The target was subunit F of an archaeal V-type ATP synthase: MEAKFGKIAVIGEREIALGFKLSGIKDVFISEGKEASSTLLRLMASKEYDLVIASYSIKLSLSPNALRATETAMKPLVIFIPSEKELSEQSESVEALAKRVLGVDIYKN

The starting design was a helical minibinder of 74 residues: SKPKEELEKNAKIILDGAEKKGLSKESLKTAKSIISGLASDAASGFTPDNAELAIRRFIYVAEKILEKLMKKDQ

Here is the predicted structure of the unmutated complex.
């Protein structure tokens, strides 16, 4: 049976963008600052993607109206993600995080 | 090991859990399309060196997607 997966884009600093590209995401944009904010808004306006993952630094550079647009958009869904350092500094194990956040034990043995 | 298969299996478990939490059928269809796609893409590039970070990123993004969809369904 045909399954269509959502189309995903990633925008962010080199660390974040290349991390997702190495994970297999094809449409990755290495960008920062005002340029990244413009790129995000263009990707949103294109309606080409179902999900846009953007580095948290981009969120901080958005105007209030742009930020509100990212919070309410449903195509694409826009998700801001923290840096690798911030994610790796979490004291919670990956198993505990998955159980707390998603309510499931994805690392059972 | 087969990290791709494990992540895709866990994406299905996550989506089953979201259904039990009362997402609308429209929101479940959206979640299935996006979260399954993210899991499939993220898993295709796994290496032992980046597996923990990739899983943390996946869980974080899945959480935020579900939060937005649950808020919409309210």
């Amino acid at each position: 049976m045909e399954a269509k997966f959502g189309k995903i884009a990633v925008i962010g600093e080199r660390e974040i963008a290349l991390g997702f590209k190495l994970s297999g995401i094809k449409d990755v944009f290495i960008s920062e600052g005002k340029e990244a904010s413009s790129t995000l808004l263009r990707l949103m306006a294109s309606k080409e993607y179902d999900l846009v993952i953007a580095s948290y630094s981009i969120k901080l550079s958005l105007s209030p109206n742009a930020l509100r647009a990212t919070e309410t958009a449903m195509k694409p869904l826009v998700i801001f993600i923290p840096s690798e350092k911030e994610l790796s500094e979490q004291s919670e194990s990956v198993e505990a995080l998955a159980k707390r956040v998603l309510g499931v034990d994805i690392y059972k043995n | 090991s087969k990290p791709k298969e494990e992540l895709e299996k866990n994406a299905k478990i996550i989506l089953d859990g979201a259904e039990k939490k009362g997402l609308s059928k429209e929101s479940l269809k959206t979640a299935k399309s996006i979260i399954s796609g993210l899991a499939s893409d993220a898993a295709s590039g796994f290496t032992p060196d980046n597996a923990e970070l990739a899983i943390r990123r996946f869980i974080y993004v899945a959480e935020k997607i579900l939060e937005k969809l649950m808020k919409k369904d309210q």

The site centred on hydrophobic strand residues of the target, including I8, L51, I53, L77, I79 and I81. It also took in a loop at K4 to G6, a helix carrying F20 and S23, and a helix near the C terminus bearing V94, L97, A98, V101 and L102. The binder met this surface mainly with helices 2 and 3.

Every structure was computed, and every effect came from comparing predicted interfaces, not from measurement. Each trial made one mutation in the parent, the best binder up to that point.

Trial 1 introduced L53K in helix 3, where leucine lay against target E84 and L87. The predicted effect was neutral. Lysine only grazed E84, while binder R57 gained a hydrogen bond to the backbone of target G19, which may have offset the lost packing.

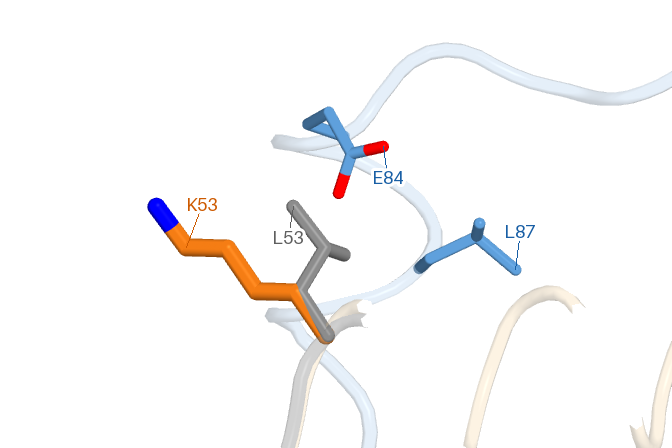
L53K beside target E84 and L87, with the old side chain gray, the new one orange and target residues blue. Each close-up shows one of several predicted models, with close polar atoms joined by dashes; some don't hold up in repeat predictions, and the text doesn't count them.

In trial 2, S44A removed a helix 2 hydroxyl that hydrogen-bonded to the backbone of target S23. The prediction hardly moved. Alanine kept only a faint contact with S23, suggesting that the bond had contributed little.

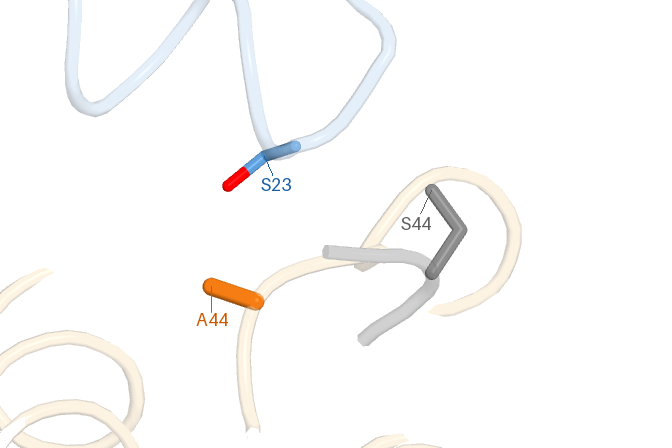
S44A near target S23, with the old binder laid onto the new pose.

Trial 3, I59A, shortened a helix 3 residue that touched target L97, A98 and V101. Its predicted effect was negligible. Alanine reached only L97, but a new salt bridge between binder E63 and target R100 may have compensated.

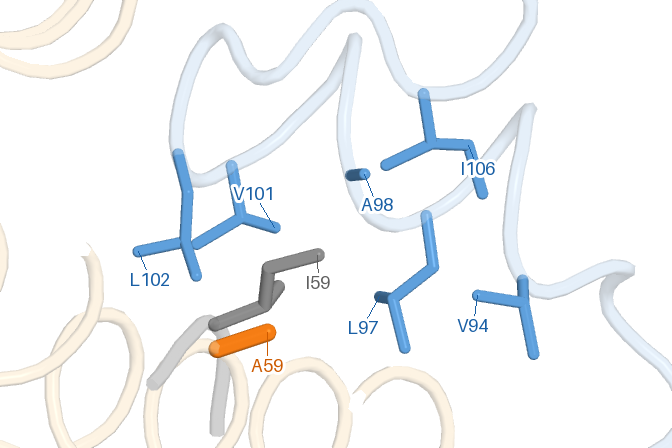
I59A with target V94, L97, A98, V101, L102 and I106.

Trial 4 tested D41M in helix 2, where aspartate rested on target I25. The mutation was neutral in the prediction. Methionine reached target I8 as well, a gain perhaps cancelled by binder R57 losing contact with target I81.

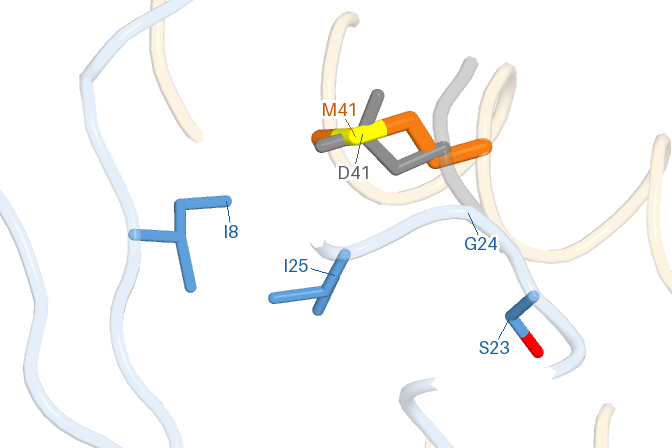
D41M with target I8, S23, G24 and I25.

In trial 5, E63L replaced a helix 3 glutamate that leaned on target V101. The predicted effect was strongly positive, and this variant became the parent. Leucine settled against target L97, A98 and L102. Helix 1 also engaged more fully: binder E6 met target Y107, binder N10 hydrogen-bonded to that tyrosine's backbone, and binder K21 reached target L102. Meanwhile, binder E52 and I55 left target V94, and binder L53 left target L87. A carboxylate is costly to bury among aliphatic side chains, so leucine probably suited this hydrophobic face of the target helix much better.

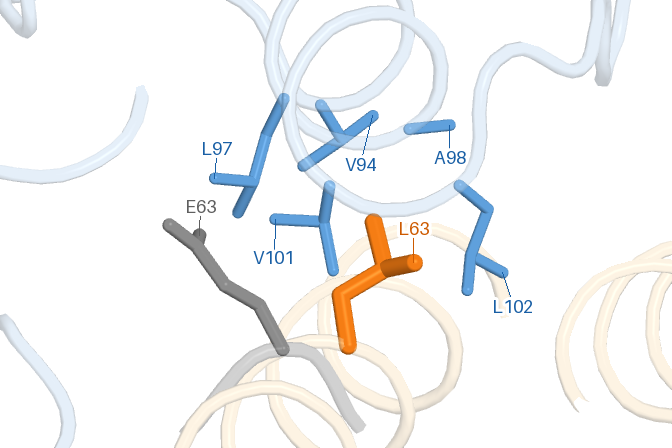
E63L with target V94, L97, A98, V101 and L102.

Trial 6 made I14K in helix 1, where isoleucine contacted target L102. Here the predicted effect was negative, and the parent was kept. Lysine still touched L102, and binder K64 gained target L97, but binder E6 and N10 lost their hold on target Y107. A charge beside the hydrophobic patch may have disturbed the fit between helix 1 and the target's tail.

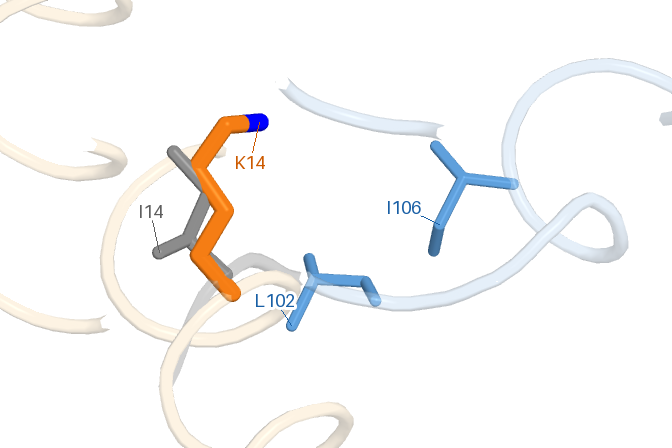
I14K with target L102 and I106.

Trial 7, R56W, exchanged a helix 3 arginine that lay along target L87 and V94 and formed a salt bridge with target E95. No appreciable effect was predicted. Tryptophan retained only L87, while binder E6 gained a hydrogen bond to target N109. The salt bridge thus seemed dispensable.

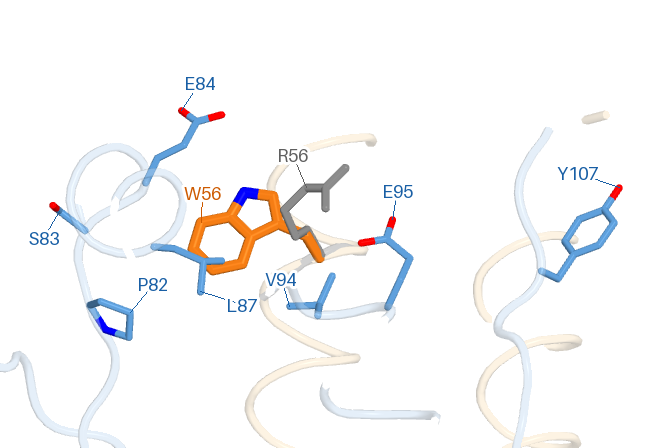
R56W with target residues including E84, L87, V94 and E95.

In trial 8, I34L moved the branch point of a helix 2 side chain adjoining target D50 and L51. The predicted effect proved neutral. Leucine kept those neighbours and added target G6, and binder D41 met target G24. Either isomer apparently filled the space adequately.

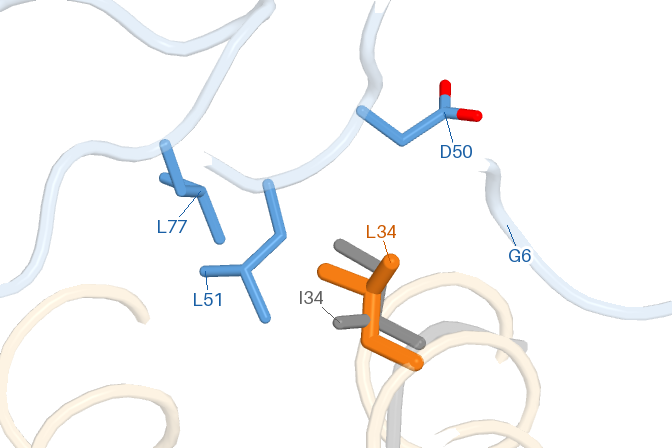
I34L with target G6, D50, L51 and L77.

Trial 9 introduced F46L in the loop between helices 2 and 3, where phenylalanine just brushed target L22. The mutation had a positive predicted effect and joined E63L in the parent. Leucine made no consistent contact with the target, so the contacts did not explain the gain. Possibly the smaller residue fitted the binder's own loop more easily.

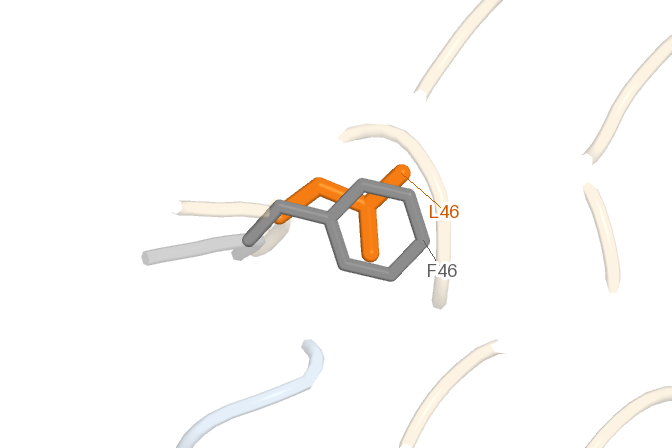
F46L, with no target residue close enough to be drawn.

Trial 10 tested R57Y in helix 3, where arginine formed a salt bridge with target E15 and rested against target F20 and I81. The prediction was essentially unchanged. Tyrosine kept F20 and I81, added target L87 and hydrogen-bonded to the target backbone at P82, S83 and E84. These gains may merely have repaid the loss of the charge pair.

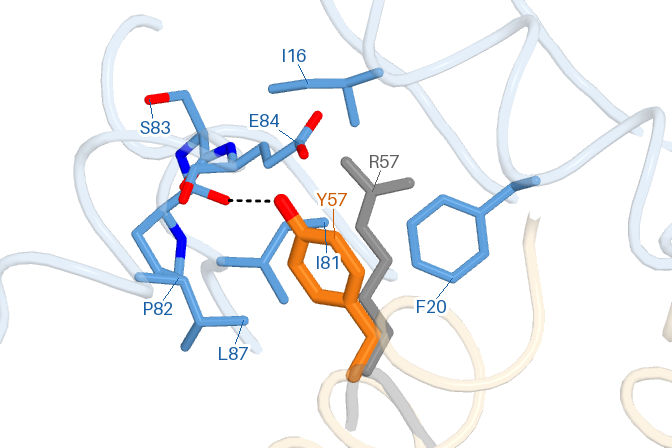
R57Y with target I16, F20, I81 to E84, and L87.

In trial 11, G37L added a side chain to helix 2, where glycine scarcely reached target F5 and I8. The predicted effect was neutral. Leucine covered target G6, K7 and I8, and binder G45 formed a backbone hydrogen bond with target S23. However, binder S33 lost a hydrogen bond to target G6, so the extra bulk probably traded one interaction for others.

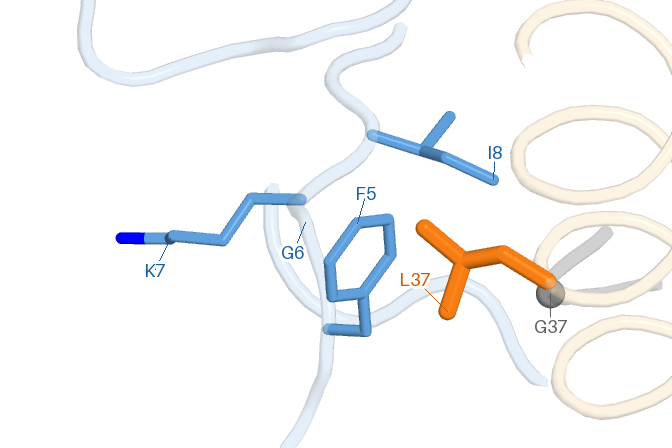
G37L with target F5, G6, K7 and I8.

Trial 12, A42I, enlarged a helix 2 residue in marginal contact with target S23. The predicted effect was positive, making E63L+F46L+A42I the parent. Isoleucine sat against S23, and its larger, branched side chain probably filled a gap that alanine had left at the edge of the interface.

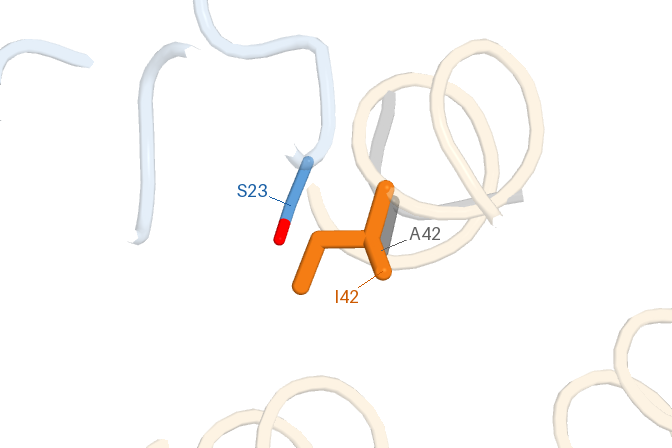
A42I beside target S23.

Trial 13 reversed a charge in helix 1 with E6K, at a position touching target Y107. This had no clear predicted effect. Lysine contacted both Y107 and target K108, suggesting that the position relied more on its aliphatic stem than on its charge.

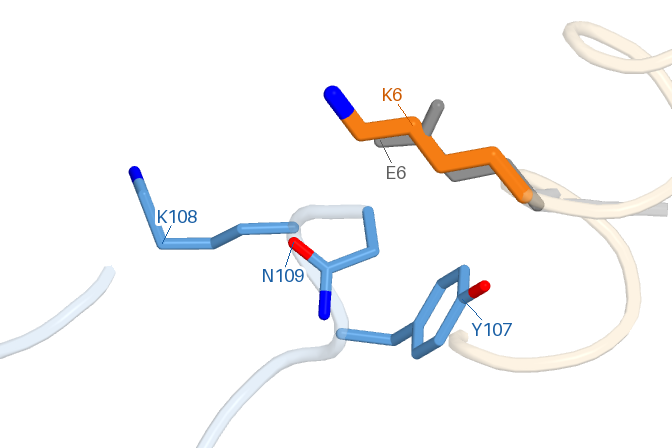
E6K with target Y107, K108 and N109.

In trial 14, S40E replaced a helix 2 serine lying against target F5. The predicted effect came out neutral. Glutamate only skimmed F5, binder S36 lost that contact, and binder S33 lost its hydrogen bonds to target G6. The contacts did not show why these losses were tolerated.

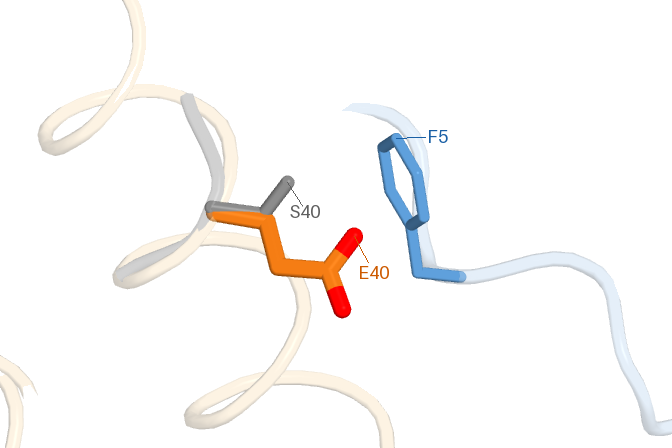
S40E beside target F5.

Trial 15 made M70W near the end of helix 3, where methionine touched target V101. The variant was predicted to be level with the parent. Tryptophan found no lasting partner on the target, but binder K21 gained a hydrogen bond to the V101 backbone, perhaps making up the difference.

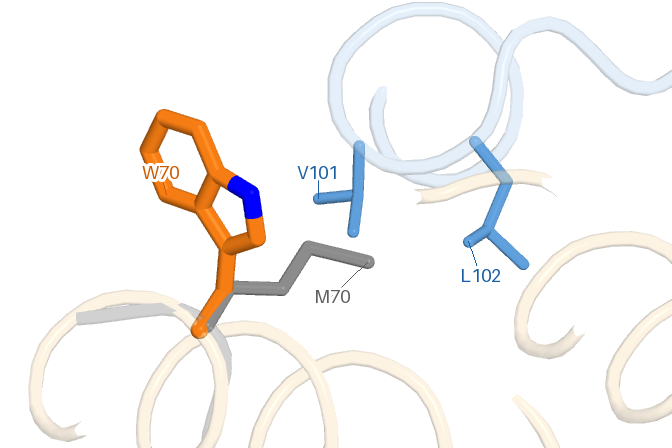
M70W with target V101 and L102.

Trial 16, S36I, altered the other helix 2 serine that rested on target F5. Its predicted effect was negligible. Isoleucine kept the contact while binder S40 lost it, so coverage of the ring was probably redistributed rather than increased.

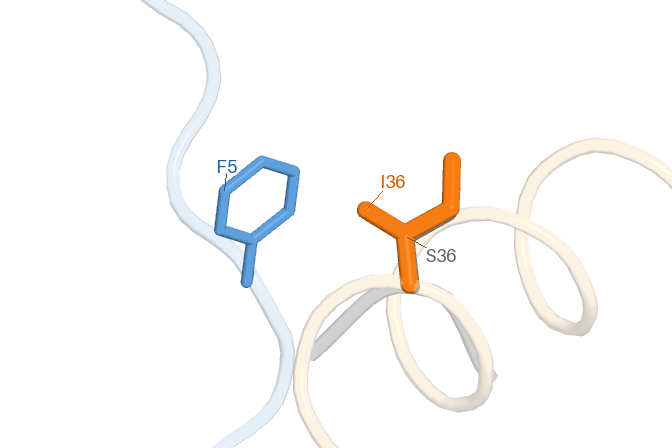
S36I beside target F5.

In trial 17, I65V trimmed a helix 3 residue seated on target L51 and I79. The prediction stayed about the same. Valine met target L77 and I79, suggesting that this broad hydrophobic surface could accommodate either branched residue.

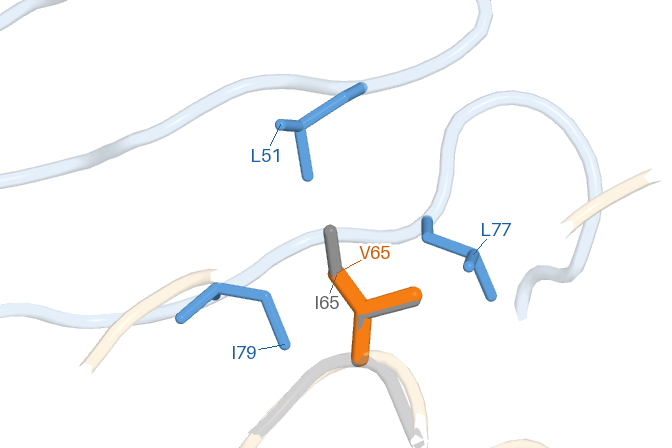
I65V with target L51, L77 and I79.

Trial 18 tested L53V in helix 3, where leucine now lay against target E84 alone. The predicted effect was neutral. Valine kept that contact, and binder R56 and R57 formed salt bridges with E84. Such pairs often add little when they compete with water, which may have been the case here.

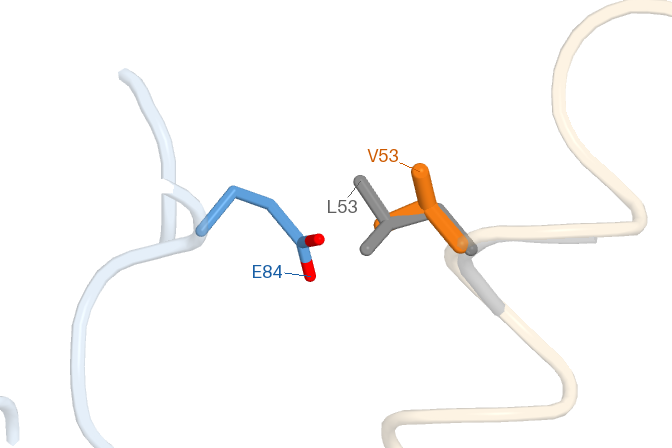
L53V beside target E84.

The best design was E63L+F46L+A42I, which had a confidently predicted interface and a strongly positive predicted effect relative to the start: SKPKEELEKNAKIILDGAEKKGLSKESLKTAKSIISGLASDIASGLTPDNAELAIRRFIYVALKILEKLMKKDQ

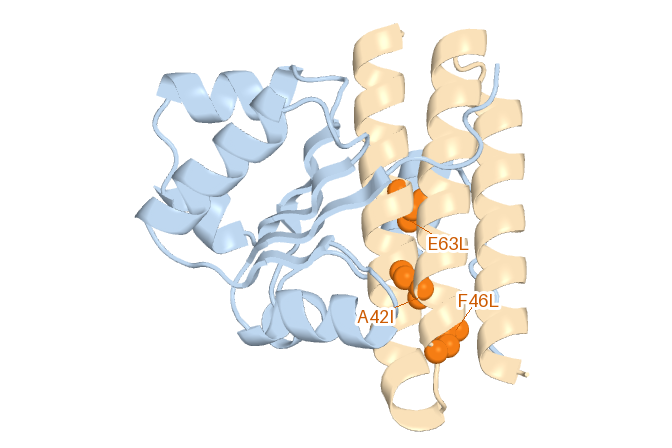
The whole final complex, with the target pale blue, the binder pale orange and the side chains of E63L+F46L+A42I as orange spheres.

Overall, the predictions favored a binder that covered both the target's strands and its C-terminal helix with nonpolar side chains. The clearest preference was for leucine over glutamate at binder position 63, facing target L97, A98 and L102. Isoleucine at 42, against target S23, and leucine at loop position 46 were also favored. On the strands, binder positions 34 and 65 accepted similar aliphatic residues. Binder L38, Y60 and V61 supplied further hydrophobic contact, and binder N10, S33 and K68 hydrogen-bonded to the target backbone, although none of these six was varied.

The predictions disfavored charge at binder positions 14 and 63, beside the hydrophobic patch around target L102, yet tolerated charge changes at 6, 40, 41, 53, 56 and 57. Extra contacts alone often brought no predicted gain, and the largest came from matching a nonpolar side chain to a nonpolar target surface.